# Tuning an antibody Fv against an ArsR-type helix-turn-helix protein

The target was an HTH arsR-type domain-containing protein, possibly just one domain of it. Its site for this antibody Fv spanned helices, strands and the loops between them.

Target sequence: MLEALFGNSTIEKILFTLLVYGEGYALGIAKTFNAPVNRIQQQLRRLENGGIVASRLIGKVRIYSLNPRYPFLKELQAFLTKAYEFIPEKEKEAYYRKRTRPRRAGKPL

Starting Fv: VH: EVKLLESGGGLVKPGGSLKLSCTASGIIFDDFILSWVRQIPEKRLEWVASILDEGITAYPDSVAGRFTISRDNVRNILYLQMSSLRSEDTALYYCARISNRDYWGQGTLVTVSS VL: DIVMTQAAFSNPVTLGTSASISCRSTKSLVNDSGIDSLYWYLQKPGQSPQLLIYQAQVRASGVPNRFSSSGSGTDFTLRISRVEAEDVGVYYCAQRLDMFETFGGGTKLEIK

Co-folded model of the target and the binder:
Amino acid sequence: MLEALFGNSTIEKILFTLLVYGEGYALGIAKTFNAPVNRIQQQLRRLENGGIVASRLIGKVRIYSLNPRYPFLKELQAFLTKAYEFIPEKEKEAYYRKRTRPRRAGKPL
Amino acid sequence: EVKLLESGGGLVKPGGSLKLSCTASGIIFDDFILSWVRQIPEKRLEWVASILDEGITAYPDSVAGRFTISRDNVRNILYLQMSSLRSEDTALYYCARISNRDYWGQGTLVTVSS
Amino acid sequence: DIVMTQAAFSNPVTLGTSASISCRSTKSLVNDSGIDSLYWYLQKPGQSPQLLIYQAQVRASGVPNRFSSSGSGTDFTLRISRVEAEDVGVYYCAQRLDMFETFGGGTKLEIK
């Protein structure tokens, strides 16, 4: 959807994840999209170098969010929020509205 | 939409143990920092444990060595194992998913009293 | 250890006027990326805490623009313009420099 603007679909997935969940880390995002973790890390570093995302270190894991000091943060959030409306419902369900299933001791209780 | 529900609180004597559980609906816990935060009745909030991954946990000195946070991502349950309980551990214990978009449960009361 | 300090009470305010709540930390809350790791919460009576402002300046989703935060490093202020009856509750500041979190003691906002 935004691939032509951002240069790749990985950037789009990262930005929607940070919009919807508030924060994320490379391995978690990689698991969500079934993507190589090194590809996610590479794009997170690119976004951070450009000042679009910011991070903090927790133990040995780097946690990312949209950068509050990004000059266009409000406009970026508004744009991503609008673009999110056009994500197919299946994709939203799979990646951005993960749901739980009831635990079972066998089959349906 | 998103609901977190704590359970396992109750009355316990000093030195005793309890295991708290938190279940979630509307989200999967995977890939998030999960926390337990306690509140002395009508008083301040106090963070007591966080977990990102099995090997990545944190605790304040007040509970370190006595409390253990863990998670079961298959069952989508967060746990707090509490041992060597003291009267100062009496509080309402919240399960929370802490981020720039927080979710909090309603809490489960733990009372440590002779 | 980082200690977060708030006054226990604000002065009671008249509906429609402004309120300010101060928070001070014993250590700079600027993280390794230059971002203030300060967070503001409201706990309304009988409810769980609600995130208002994250990273010292960004309003959480659904929070009215009459809430704002200013300050940096060790001194922070939450401002509420045009106070409404539903703004009653206890306001907490918190730091999240690492997985360690520290809450202030809370400031109770009262309407006169």

Numbering is sequential along each chain and follows no antibody scheme. Nothing was measured at the bench: all structures and effects on binding were computed.

## Heavy N100T and light Q57F

Heavy N100, in CDR-H3, hydrogen-bonded to the target G22 backbone, and light Q57, in CDR-L2, to the target P68 backbone. This mutant was predicted to bind far worse than the starting design. It had no reliable bound model, so neither substitution could be singled out.

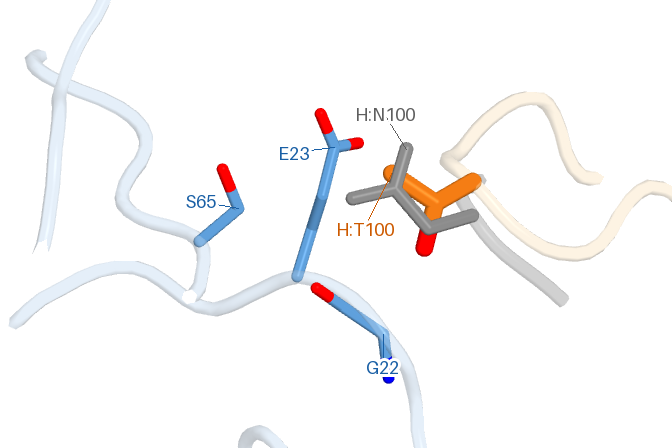
Heavy N100T near target G22, E23 and S65, with the old side chain gray, the new one orange and target residues blue. In every panel, a dashed line is a polar contact in that particular model; the text follows the consensus of the predictions, so the two can differ.

## Heavy N100W and light Y54W

Heavy N100 lay against target G22 and E23, while light Y54, in the framework, hydrogen-bonded to target Q77. With both tryptophans engineered in, the Fv was expected to be a far looser partner. It could not be placed confidently, leaving crowding as only a guess.

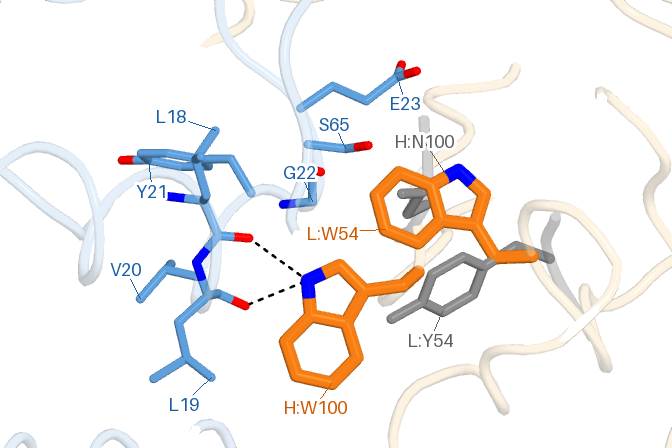
Heavy N100W and light Y54W with target L18 through E23 and S65.

## Heavy F32I and light G34E

Heavy F32, in CDR-H1, rested on target Y21, and the backbone of light G34, in CDR-L1, hydrogen-bonded to target R69. The pair made little predicted difference to binding and was not kept. Heavy I32 had no lasting contact, suggesting the ring was dispensable. Light E34 retained the backbone bond.

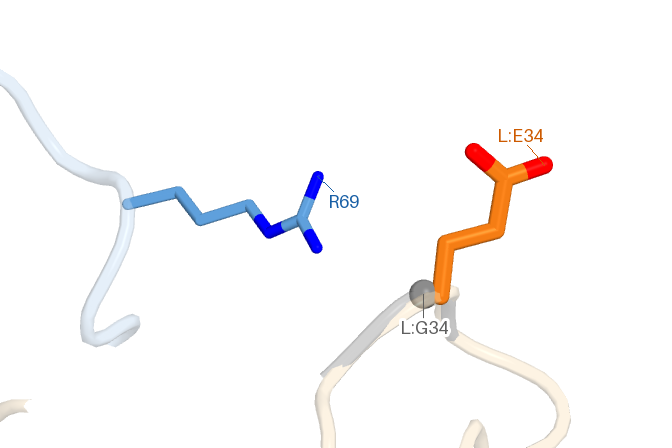
Light G34E beside target R69.

## Light I35N and light Q55F

Light I35, in CDR-L1, touched target P68 and R69. Light Q55, in CDR-L2, touched that proline too and hydrogen-bonded to target S65. In the predictions, this mutant underperformed the starting design.

Light N35 added a hydrogen bond to target N67, but light F55 kept only the proline contact. The pose shifted, breaking the bonds from heavy S99 to target Y21 and light Y54 to target Q77. The losses probably outweighed the gains.

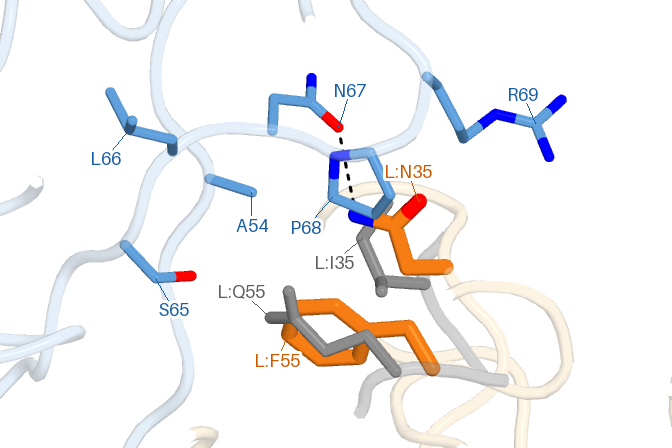
Light I35N and Q55F with target A54 and S65 through R69.

## Heavy I56Y and light R96E

Heavy I56, in CDR-H2, grazed target V61, and the backbone of light R96, in CDR-L3, hydrogen-bonded to target R56. The mutant lost predicted affinity. An acid near arginine looks attractive on paper, but no dependable pose emerged to explain the result.

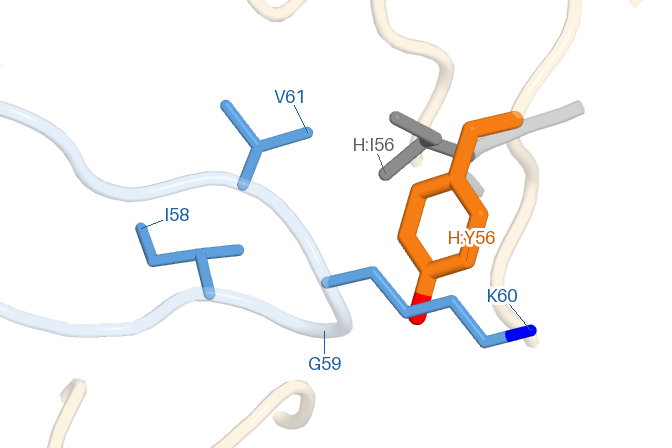
Heavy I56Y near target I58 through V61.

## Heavy D31N

Heavy D31, in CDR-H1, sat against target G28. The calculations indicated that asparagine favored complex formation, and this became the best design so far.

Heavy N31 held the same contact, while light I35 lost touch with target R69. Asparagine has nearly the shape of aspartate without the charge, so it may have been easier to strip of water against the target helix.

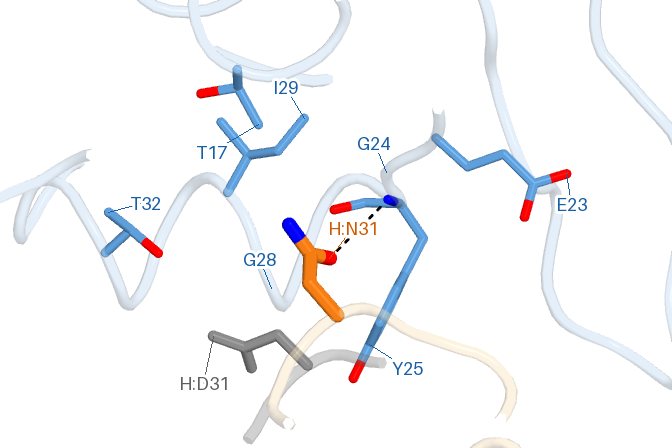
Heavy D31N with target residues including Y25, G28, I29 and T32.

## Light D32E and light D98E

Light D32, in CDR-L1, formed a salt bridge with target R62, and light D98, in CDR-L3, skimmed target R56 through G59. The mutant was predicted to bind worse than the best design so far.

Light E32 preserved the bridge, and light E98 made no stable contact. The longer acids may have fitted less well, but the contacts gave no clear explanation.

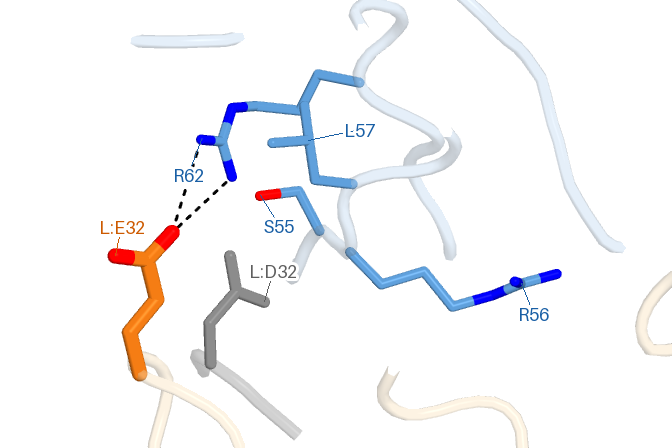
Light D32E with target S55, R56, L57 and R62.

## Heavy F32S

The heavy F32 ring leaned on target Y21. With serine there, the Fv was modelled as a tighter partner, and the substitution was carried forward with heavy D31N.

Heavy S32 only brushed the tyrosine, and light D32 gained a hydrogen bond to the target L57 backbone. Since isoleucine had brought no gain in a double mutant, small size or polarity may have mattered more than simply removing the ring.

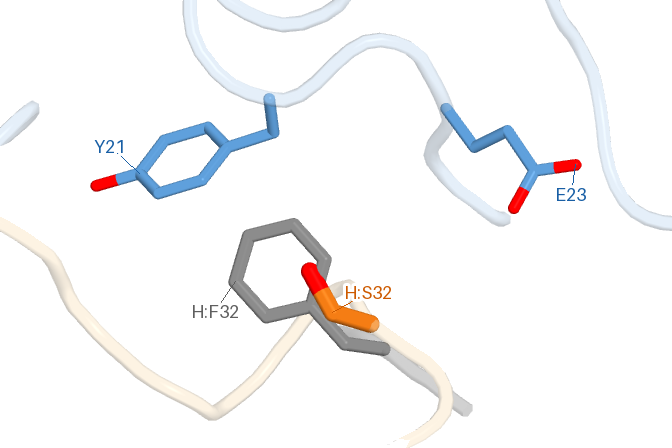
Heavy F32S beside target Y21 and E23.

## Heavy G26W

Heavy G26, in CDR-H1, shared a backbone-to-backbone hydrogen bond with target K98. Tryptophan made essentially no difference to computed binding and was left out. It kept that bond and added packing against target R97 and R99, perhaps too exposed to be worth much.

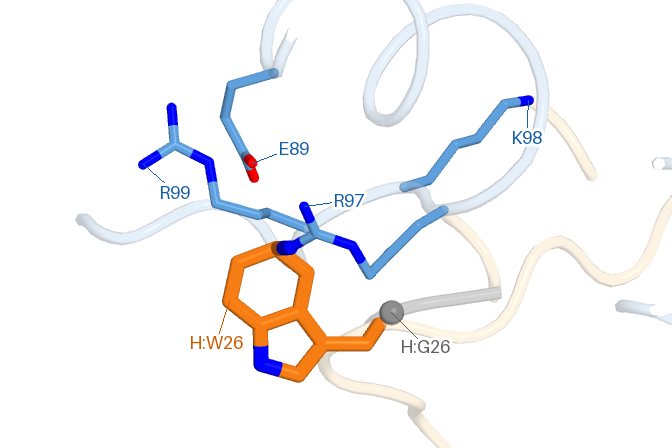
Heavy G26W with target E89, R97, K98 and R99.

## Light I35V and light S37Y

In CDR-L1, light I35 touched target P68, while light S37 had no consistent partner. This mutant outperformed the best design so far in predicted binding, and both substitutions were kept.

Light V35 still met the proline, and light Y37 reached target R56. Light N31 gained a hydrogen bond to the target S55 backbone as light S33 lost its own. Heavy N100 regained its bond to target G22, and heavy S25 met target T100, although light D32 lost its links to target L57 and R62. Aromatic rings pack well against arginine, which could explain the gain, but neither substitution was tested alone.

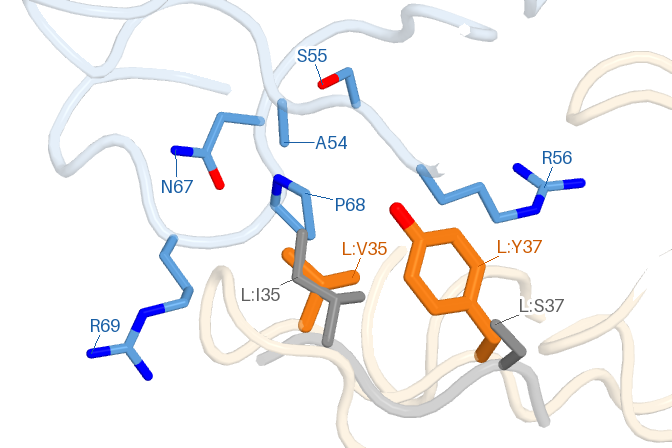
Light I35V and S37Y with target A54 through R56 and N67 through R69.

## Heavy N100L and light S33H

Heavy N100 hydrogen-bonded to the target G22 backbone, and light S33 now only grazed target S55 and R69. The mutant suffered a large loss of predicted affinity. Heavy L100 still touched the glycine but lost the bond, which a new one from light H33 to target E48 apparently could not replace.

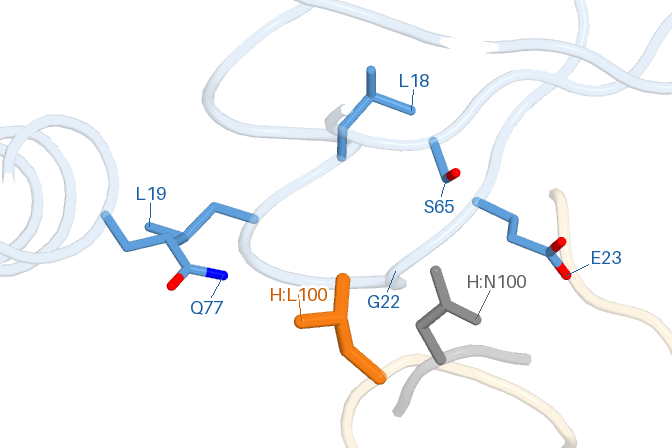
Heavy N100L with target L18, L19, G22, E23, S65 and Q77.

## Heavy N100L

Here only heavy N100, the partner of target G22, was changed. The calculations indicated that leucine strongly disfavored complex formation.

Packing on the glycine survived, but the hydrogen bond went, as did contacts elsewhere with target L73 and T100. Leucine is close to asparagine in size, so the missing amide was the likely cause.

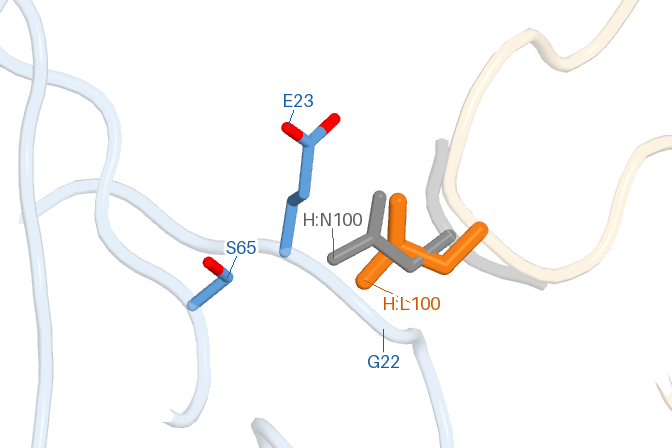
Heavy N100L near target G22, E23 and S65.

## Light R96L

Light R96 used its backbone to hydrogen-bond with target R56. The mutant was predicted to bind about equally well and was not adopted. Light L96 made the same bond, suggesting that the arginine side chain added little.

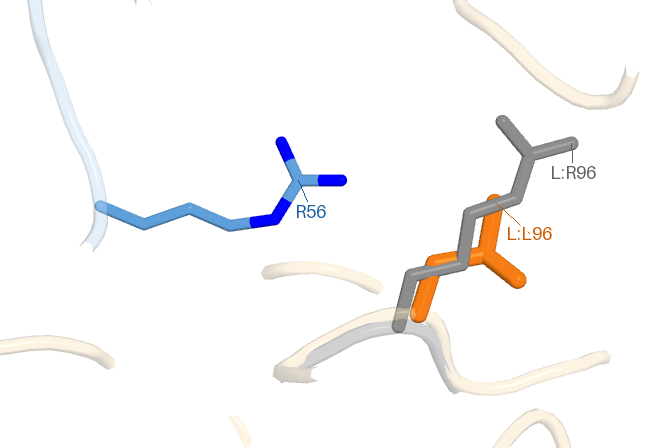
Light R96L beside target R56.

## Heavy N100L and light R96L

Heavy N100 and light R96 hydrogen-bonded to target G22 and R56, respectively. With leucine at both positions, the Fv was expected to be a much looser partner. The light-chain bond persisted, but the one to target G22 vanished, along with that from heavy S99 to target Y21. The single mutants pointed to heavy N100L as the cause.

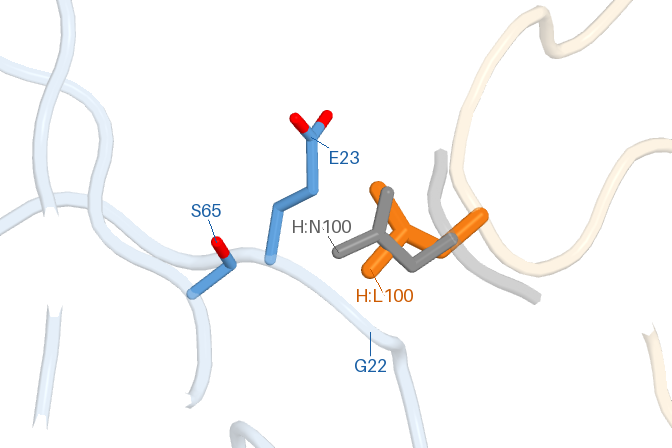
Heavy N100L with target G22, E23 and S65.

## Heavy I98R

Heavy I98, in CDR-H3, made glancing contact with target E23. Arginine had little effect on modelled binding and was not retained. It stayed at the fringe of the glutamate without forming a salt bridge, which probably explains why the opposite charge did not help.

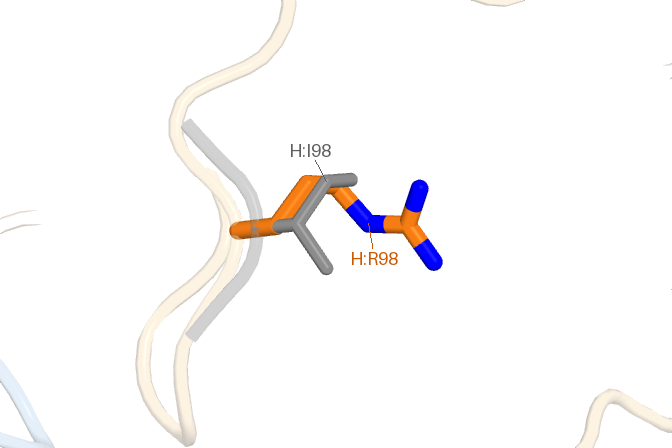
Heavy I98R, with no target residue near enough to be drawn.

## Heavy I56N

Heavy I56 scarcely reached target V61. This mutant roughly matched the best design so far in predicted binding and did not replace it. Heavy N56 hydrogen-bonded to the target K60 backbone, possibly just trading a bond to water for one to protein.

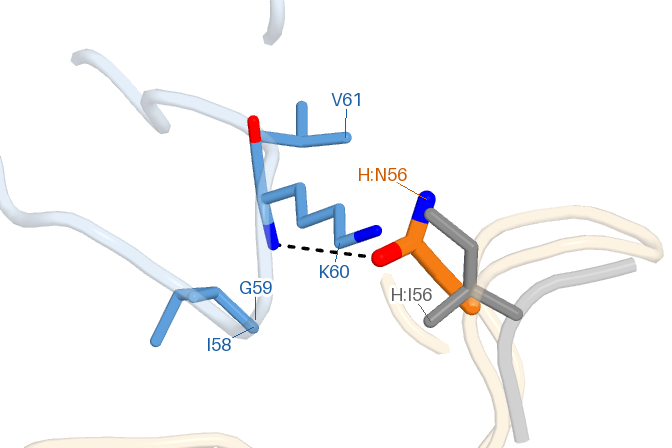
Heavy I56N with target I58, G59, K60 and V61.

## Light S33H

Light S33 lay at the edge of target S55 and R69. The mutant kept about the same predicted affinity and was set aside. Light H33 brushed those residues and target E48, while contacts were gained at target Y25 and lost at target I58. This suggested that histidine had been a bystander when paired with heavy N100L.

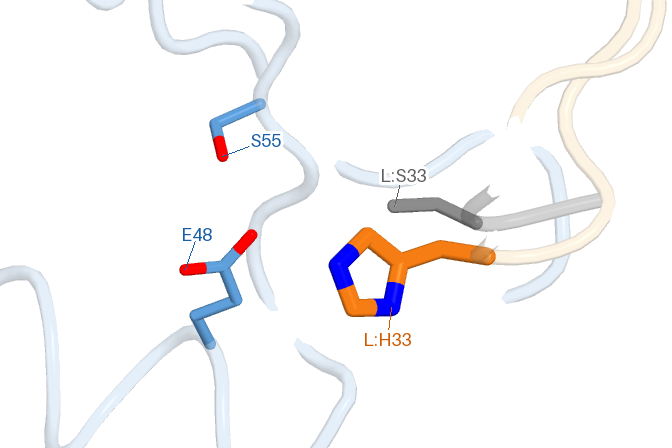
Light S33H near target E48 and S55.

## The final design and what the target wants

The best design overall carried heavy D31N, heavy F32S, light I35V and light S37Y. It was predicted to bind far better than the start, with a confidently modelled interface.

Final Fv: VH: EVKLLESGGGLVKPGGSLKLSCTASGIIFDNSILSWVRQIPEKRLEWVASILDEGITAYPDSVAGRFTISRDNVRNILYLQMSSLRSEDTALYYCARISNRDYWGQGTLVTVSS VL: DIVMTQAAFSNPVTLGTSASISCRSTKSLVNDSGVDYLYWYLQKPGQSPQLLIYQAQVRASGVPNRFSSSGSGTDFTLRISRVEAEDVGVYYCAQRLDMFETFGGGTKLEIK

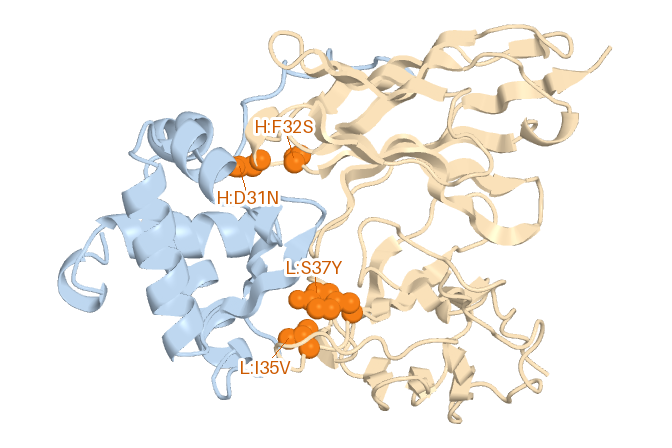
The whole final complex, with the target pale blue, the binder pale orange and side chains that differ from the start as orange spheres.

Most clearly, the predictions favored asparagine at heavy 100, bonded to the target G22 backbone next to the bond from heavy S99 to target Y21. They also favored a small polar residue at heavy 32 and a neutral amide at heavy 31, which in the final model hydrogen-bonded to target T32 and the target I29 backbone.

On the light chain, they favored valine at 35 together with tyrosine at 37, covering target P68 and R56. Light Y54, Q55 and Q57 supplied hydrogen bonds to target Q77, S65 and the P68 backbone. These looked worth preserving, though each was changed only in a double mutant.

Extra bulk at heavy 26, a charge at heavy 98 and a new hydrogen bond at heavy 56 brought no predicted gain, and light 96 tolerated leucine. The main thing to avoid was replacing heavy N100, since every mutant that did so was predicted to bind far worse.